# Designing an antibody against a pentatricopeptide repeat protein

The target, a pentatricopeptide repeat-containing protein from Pentapetalae: MVDLLSRSGRLKTAYELLKLMPVEPHARAWGALLGACKLHCNIEIGELVASKLLEIEPQNAGNYVLLSNIYAAAERWLDISLVRNKMKERGVKKIPGRSWISSEG

The starting antibody Fv: VH: EVQLVESGGGLVQPKGSLKLSCATSGFNFEYANMHWVRQAPGKDLEWVARIKVKLEDSATYYAASVKDRITISRDDSQSMLYLEMNSLRSEDTAMYYCVRGGPGPFSASRIFWGQGTTLTVSS VL: EIQMTQTTSSLSASLGDRVTISCRASQDISNYLNWYQQQPDGAVKLLIYYASYLRSGVPSRFSGSGSGTDYSLTITNLEQEDIATYFCQQSYSSLWTFGGGTKLEIK

Co-folded model of the target and the binder:
């Protein structure tokens, strides 16, 4: 259901469903919604979802890259710098292997 | 243009009640976390309360100094923020500012302050 | 609670001068430090966010620096409109706290 709502652009509804789930939503579900926010150019919900992801997985570099991409699409260049500074502050590293190479793209 | 216009201040007697309002325009109010900040004459700025966006259940947070006497609320349909204050004391005399915030640590660039409204609790 | 300290409460300087205002946090706040200008009439505006990022529309003679617990606001080439009180504020915690302010006067 959340994937269908996200792909269709029903981003607000998808957000509400993730919040109401009886089991804490997996970071993957929030990540899918963040990807949909990029696709549909919804920076407001994208920032809310990113806030959730950075609390759930503070060491996952992929979440910072995805948020940077949302800001790049909106031409928010200074906000990209803030995201990179947050990665550096938290010691988030691109580790050799699947996730590092996937984040670069 | 972003605008935050506070109103409802004035002179009130001790133990009285007052409701401050903040009319907003120029941004998507439903996606902004909102705050009240106050400054007593000659004193430091003091954060008073925050209310989160509707998607976060409009969750409310209060400074310990005002807990149980103050209620922050929002009306997204009218883009209005409110601060209801009860059992007023002389130390509540201050300039009260409506402040726009945003979700999370990357939203600091969105902070914007209203002009403030003055509440005076007679002594 | 995170305490913000501005040890200088007032500062006098001449037009054209360079001044630096210091702010110290009681713990590492990871550059979540904002600088505000409060006009004599009470109006408050954001100058600097994330320690060093200049808010759009703020003159480039304002700059911010620092990290960890120690932060500074620098104003170069002081102008008459710079007469104000300057506050630091941490947003590292959801419970915002402010420095005591530094009142700048031009003699």
């Amino acid at each position: 259901m959340v994937d269908l709502l996200s792909r269709s652009g029903r981003l607000k509804t998808a957000y509400e469903l993730l919040k109401l789930m009886p089991v804490e939503p997996h970071a993957r579900a929030w990540g899918a919604l963040l990807g949909a926010c990029k696709l549909h150019c919804n920076i407001e919900i994208g920032e809310l979802v990113a806030s959730k992801l950075l609390e759930i997985e503070p060491q996952n570099a992929g979440n910072y890259v995805l948020l940077s991409n949302i800001y790049a699409a909106a031409e928010r260049w200074l906000d990209i710098s803030l995201v990179r500074n947050k990665m550096k502050e938290r010691g988030v590293k691109k580790i050799p292997g699947r996730s590092w190479i996937s984040s670069e793209g | 243009e972003v605008q935050l216009v506070e109103s409802g201040g004035g002179l009130v007697q001790p133990k009285g009640s007052l409701k401050l309002s903040c009319a907003t325009s120029g941004f998507n109010f439903e996606y902004a976390n909102m705050h009240w900040v106050r400054q007593a004459p000659g004193k430091d700025l003091e954060w008073v309360a925050r209310i989160k966006v509707k998607l976060e259940d409009s969750a409310t947070y209060y400074a310990a100094s005002v807990k149980d006497r103050i209620t922050i609320s929002r009306d997204d349909s009218q883009s209005m923020l409110y601060l209801e204050m009860n059992s007023l004391r002389s130390e509540d005399t201050a300039m009260y500012y409506c402040v726009r915030g945003g979700p999370g640590p990357f939203s600091a660039s969105r902070i914007f302050w209203g002009q403030g409204t003055t509440l005076t609790v007679s002594s | 609670e995170i305490q913000m300290t501005q040890t200088t409460s007032s500062l006098s300087a001449s037009l054209g001068d360079r001044v630096t205002i210091s702010c110290r946090a009681s713990q590492d706040i990871s550059n979540y430090l904002n600088w505000y200008q409060q006009q004599p009439d009470g109006a408050v505006k954001l100058l600097i966010y994330y320690a060093s990022y200049l808010r759009s529309g703020v003159p480039s003679r304002f700059s911010g620096s620092g990290s960890g617990t120690d932060y500074s606001l620098t104003i170069t080439n002081l102008e008459q409109e710079d007469i104000a009180t300057y506050f630091c504020q941490q947003s590292y915690s959801s419970l915002w706290t402010f420095g005591g302010g530094t009142k700048l006067e031009i003699k």

The site is almost entirely helical. The heavy chain meets the target from Lys12 to Lys19 and from Glu44 to Leu54, and its CDR3 reaches on to Leu82 and Lys86. The light chain lies along Leu78 to Glu89.

Numbering is sequential along each chain. Antibody residues are marked heavy or light, and all others belong to the target. Every structure and outcome here is a computed prediction, with no assay behind it.

## Light CDR1 and the heavy-chain loops

What does light S30R do to the starting design? Light Ser30 rests against target Glu89 and hydrogen-bonds to it. The substitution is predicted to be neutral and is not kept. The arginine still touches Glu89, but the hydrogen bond goes and no salt bridge replaces it.

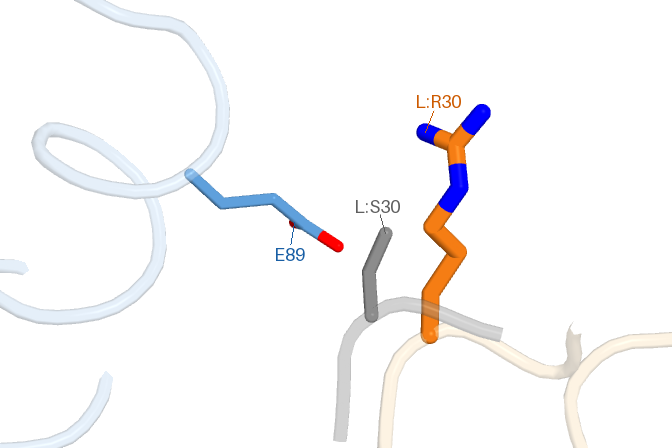
Light S30R beside Glu89, with the old side chain gray, the new one orange and the target blue. Each close-up shows one of several predicted models, with close polar atoms joined by dashes; the text counts only contacts that most of the models share.

How does heavy L55K/R110T fare? Heavy Leu55 nestles among Lys12, Tyr15, Glu16 and Leu48, while heavy Arg110 forms salt bridges with Glu47 and Asp79. Computed binding goes down sharply, and no reliable complex emerges. Lysine puts a charge into a partly nonpolar niche and threonine cannot pair with the acids, so either could be responsible.

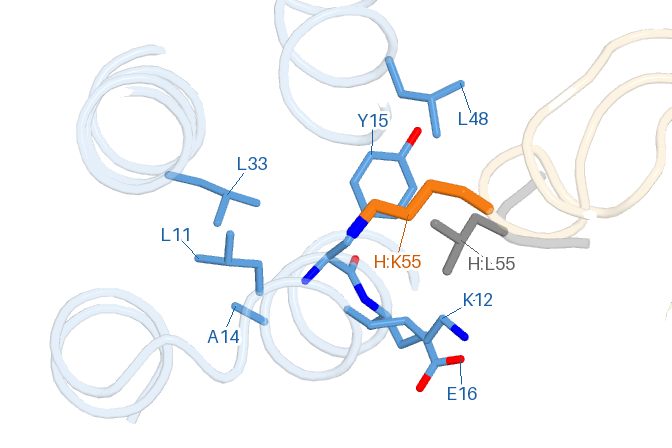
Heavy L55K laid onto the earlier pose, near Lys12, Tyr15, Glu16 and Leu48.

What about heavy E56V/D57Y? Heavy Glu56 hydrogen-bonds to Tyr15 and pairs with Lys52, and heavy Asp57 pairs with Lys19. The calculation strongly disfavors this design and cannot place it with confidence. Removing both acids probably leaves the target lysines without partners.

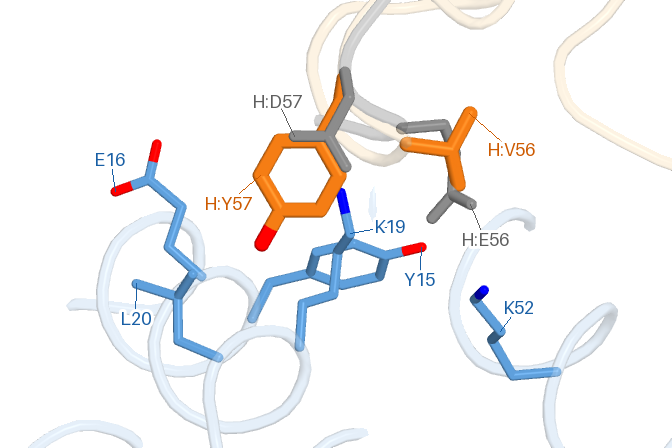
Heavy E56V/D57Y laid onto the earlier pose, near Tyr15, Lys19 and Lys52.

What happens with heavy Y31K and light Y50F together? Heavy Tyr31 lies against Glu44 and Ile45, and light Tyr50 against Leu82. The pair underperforms badly in silico, leaving the binding geometry uncertain. Trading a ring for a charge beside Ile45 seems more disruptive than dropping a hydroxyl, though neither is tested alone.

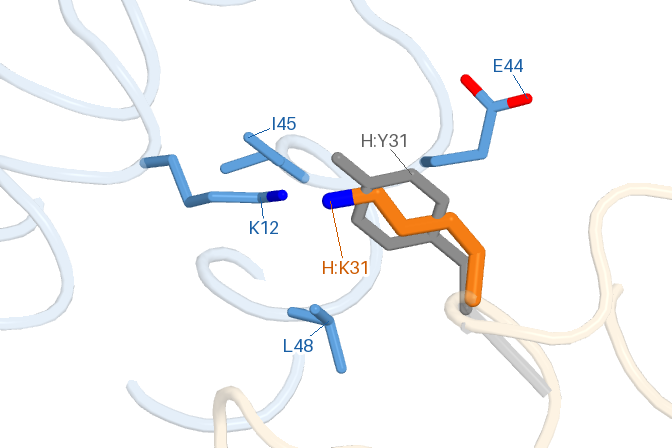
Heavy Y31K laid onto the earlier pose, near Glu44, Ile45 and Leu48.

## Around target Leu78 and Leu82

What is the effect of light Y49A? This framework tyrosine leans on Leu82. Computed binding goes up, making this the best design so far. The alanine touches Leu78 instead, and light Tyr32 no longer lies against Lys86, though their hydrogen bond remains. A smaller side chain may let the target helix settle more comfortably.

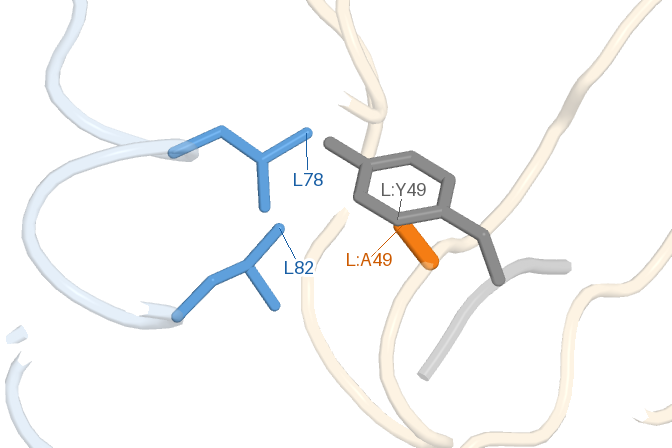
Light Y49A beside Leu78 and Leu82.

With light Ala49 in place, how does heavy D57E/S109R do? Heavy Asp57 pairs with Lys19, and heavy Ser109 hydrogen-bonds to Asp79. The combination is predicted to be deleterious and is dropped. The glutamate keeps the salt bridge, but the arginine meets Leu78 rather than Asp79, and the backbone of heavy Leu55 loses a hydrogen bond to Lys19. The longer side chains may fit these polar contacts less well.

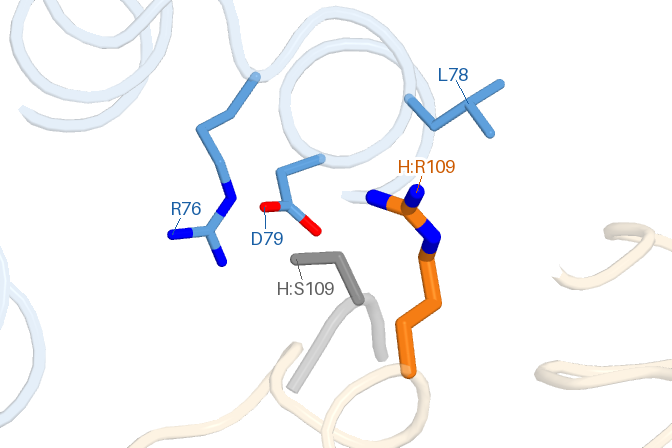
Heavy S109R near Arg76, Leu78 and Asp79.

What comes of heavy F106Y with light Y53S? Heavy Phe106 sits among Leu54, Leu67, Tyr71, Leu82, Val83 and Lys86, and light Tyr53 covers Leu78 and Ser81. Computed binding hardly moves, so neither substitution is kept. The new tyrosine retains only Leu54 and Lys86, and the serine merely grazes the helix. The contacts do not explain why this costs so little.

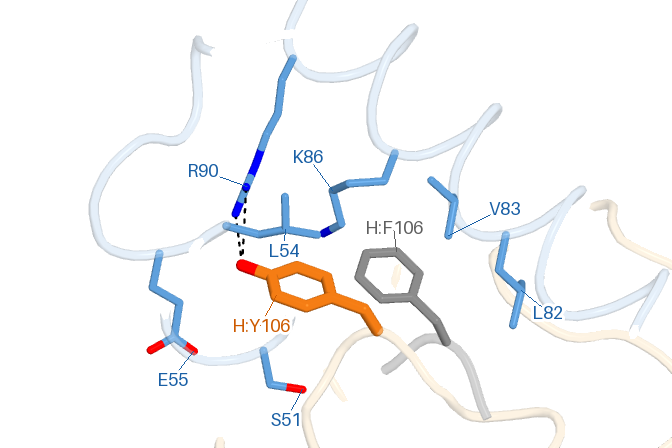
Heavy F106Y near Leu54, Leu82, Val83 and Lys86.

And light Y32R/A49G? Light Tyr32 hydrogen-bonds to Lys86 and touches Glu89, while light Ala49 meets Leu78. In silico, the design draws level with the best so far and is set aside. The arginine brings a like charge near Lys86, the glycine makes no lasting contact, and heavy Arg110 loses its bridge to Glu47. A new contact between heavy Leu55 and Ile45 may partly compensate.

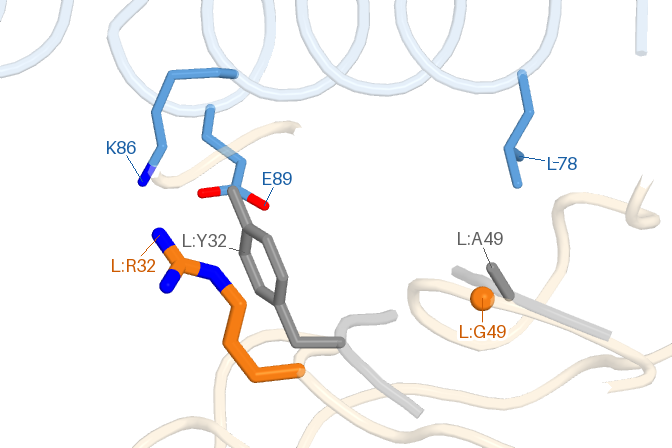
Light Y32R/A49G with Leu78, Lys86 and Glu89.

## Heavy CDR3 and its neighbors

How does heavy P103A combine with light S30R? Heavy Pro103 rests on Glu47 and Leu48, and light Ser30 now only brushes Glu89. The calculation favors the pair, and both are carried forward. Neither new side chain makes much contact, but heavy Pro105 gains Glu47 and Ala50 while heavy Phe106 leaves Leu54 and Leu67. Removing a proline may let the loop reseat itself, though the arginine, neutral earlier, could also contribute here.

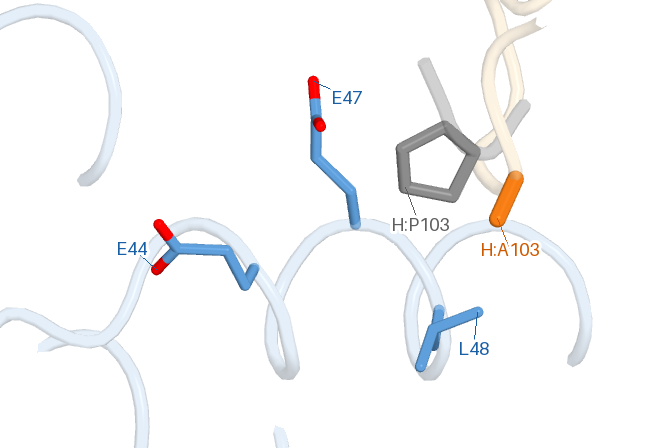
Heavy P103A near Glu44, Glu47 and Leu48.

What does light Y53N change? Light Tyr53 now lies over Ser81 and Leu82. The prediction is essentially unchanged, and the tyrosine stays. Asparagine hydrogen-bonds to Ser81 and Asn85 and still touches Leu82, suggesting that polar contacts can stand in for the ring.

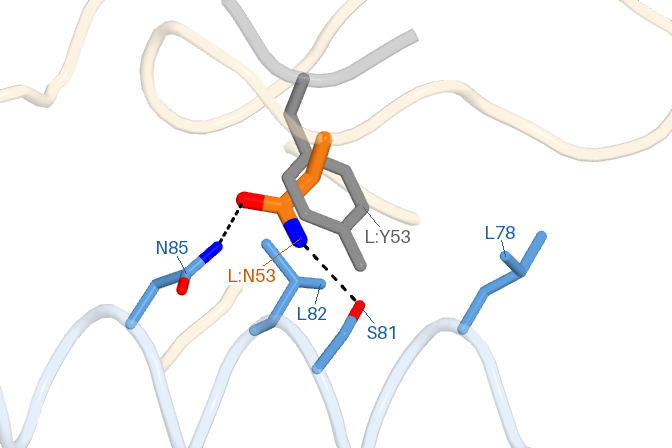
Light Y53N with Leu78, Ser81, Leu82 and Asn85.

What follows from heavy G104Y? Heavy Gly104 makes only glancing contact with Glu47 and Ser51. Computed binding goes down, and the glycine is retained. The tyrosine hydrogen-bonds to Lys86 and other contacts appear, but heavy Pro105 loses Glu47 and Ala50, and heavy Tyr31 loses Leu48. The loop may need glycine's small size or flexibility.

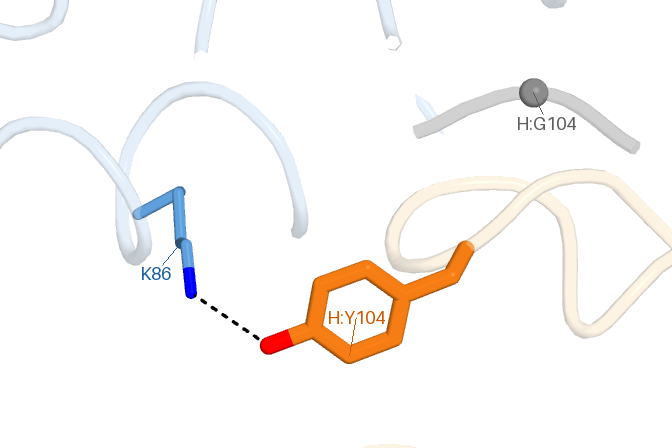
Heavy G104Y and Lys86, with the old binder laid onto the new pose.

Where does heavy Y31K/A103Y lead? Heavy Tyr31 covers Glu44, Ile45 and Leu48, while heavy Ala103 skims Leu48 and Ser51. The design is predicted to be strongly deleterious, with no dependable placement on the target. Both designs containing heavy Lys31 fare this way, which casts suspicion on it, but a bulky heavy Tyr103 could also crowd the helix.

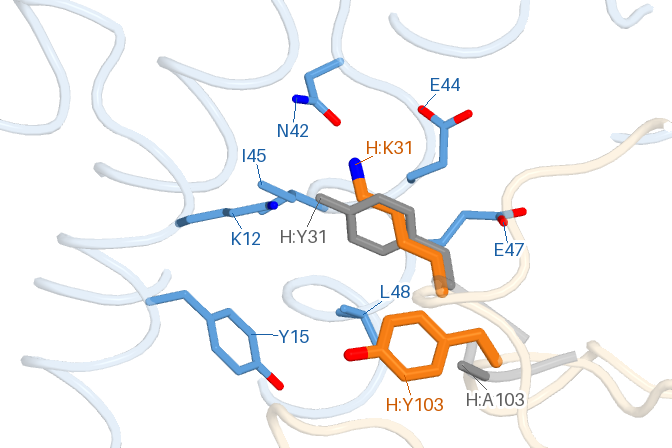
Heavy Y31K/A103Y laid onto the earlier pose, near Glu44, Ile45, Glu47 and Leu48.

## From target Lys86 across to Lys52

What results from heavy G101S with light Y32E? Heavy Gly101 has no consistent target contact, and light Tyr32 hydrogen-bonds to Lys86. This design outperforms the best so far in silico and replaces it. The glutamate forms a salt bridge with Lys86, and light Arg30 gains a hydrogen bond to the Glu89 backbone. Charge pairing is a plausible reason, although the serine, still making no steady contact, might help shape its loop.

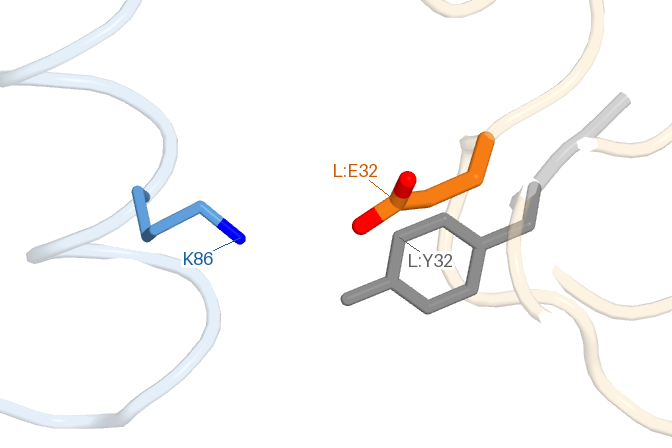
Light Y32E beside Lys86.

How does heavy P105I/F106L compare? Heavy Pro105 touches Glu47 and Leu54, and heavy Phe106 contacts Tyr71, Leu82, Val83 and Lys86. The pair is predicted to be neutral and is not adopted. Isoleucine adds Leu67 and Lys86, with backbone hydrogen bonds to Glu47 and Ser51, while leucine trades Lys86 for Asp79. The patch seems to accept different nonpolar shapes about equally.

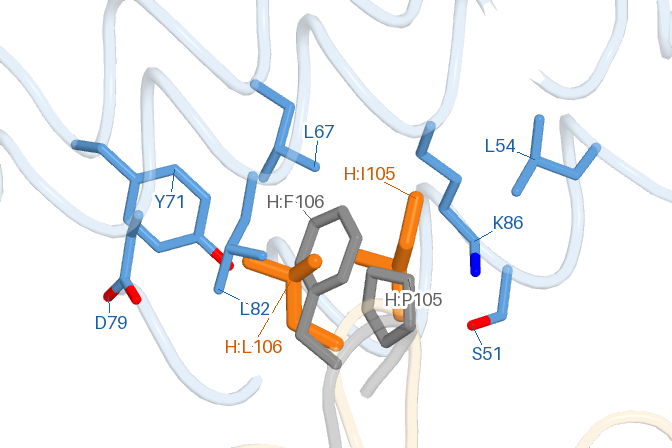
Heavy P105I/F106L among Leu54, Leu67, Tyr71, Leu82 and Lys86.

What does heavy E56W do? Heavy Glu56 hydrogen-bonds to Tyr15 and now bridges both Lys19 and Lys52. Computed binding falls steeply, so the glutamate stays. Tryptophan only leans on Lys52, and light Arg30 loses its hydrogen bond to Glu89. As in the valine-containing design, the likely cost is the missing negative charge.

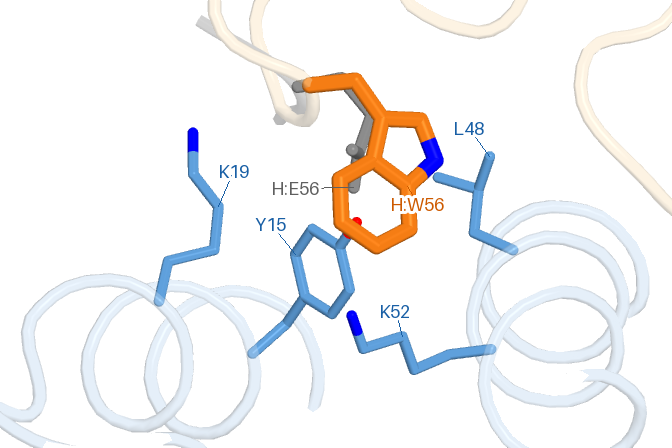
Heavy E56W near Tyr15, Lys19 and Lys52.

## The whole interface

The best design overall carries heavy G101S/P103A and light S30R/Y32E/Y49A, and it far outperforms the start in silico, with a confidently modelled interface.

Its sequences: VH: EVQLVESGGGLVQPKGSLKLSCATSGFNFEYANMHWVRQAPGKDLEWVARIKVKLEDSATYYAASVKDRITISRDDSQSMLYLEMNSLRSEDTAMYYCVRSGAGPFSASRIFWGQGTTLTVSS VL: EIQMTQTTSSLSASLGDRVTISCRASQDIRNELNWYQQQPDGAVKLLIAYASYLRSGVPSRFSGSGSGTDYSLTITNLEQEDIATYFCQQSYSSLWTFGGGTKLEIK

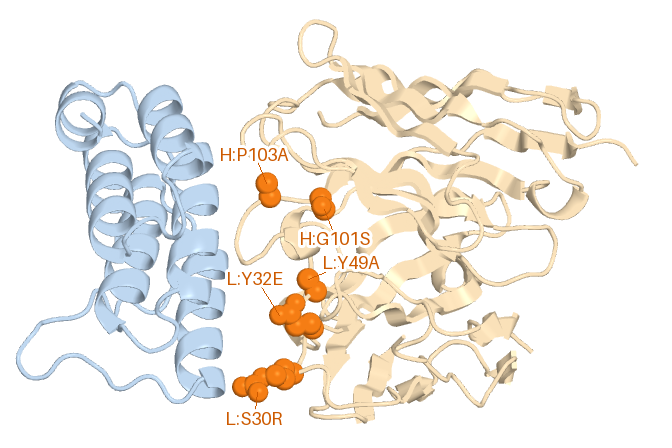
The final complex, with the target pale blue, the binder pale orange and side chains that differ from the start as orange spheres.

What does this target want from a binder? The predictions favor acids facing its lysines: heavy Glu30 at Lys12, heavy Glu56 and Asp57 at Lys19 and Lys52, and light Glu32 at Lys86. Of these, heavy Glu56 has the most direct support. Arginines meet its acids, heavy Arg110 at Glu47 and Asp79 and light Arg30 at Glu89, though the latter brings no predicted gain alone.

Between the charges, the models favor nonpolar contact: heavy Tyr31, Val53 and Leu55 around Ile45, Leu48 and Tyr15, heavy Pro105 and Phe106 from Leu54 to Val83, and light Tyr50 on Leu82. Heavy positions 105 and 106 and light position 53 tolerate some variety.

The calculations prefer small side chains at light position 49 and heavy position 104, and probably at heavy position 103. They argue against losing the acid at heavy position 56 and, from paired substitutions only, against lysine at heavy position 31 or 55.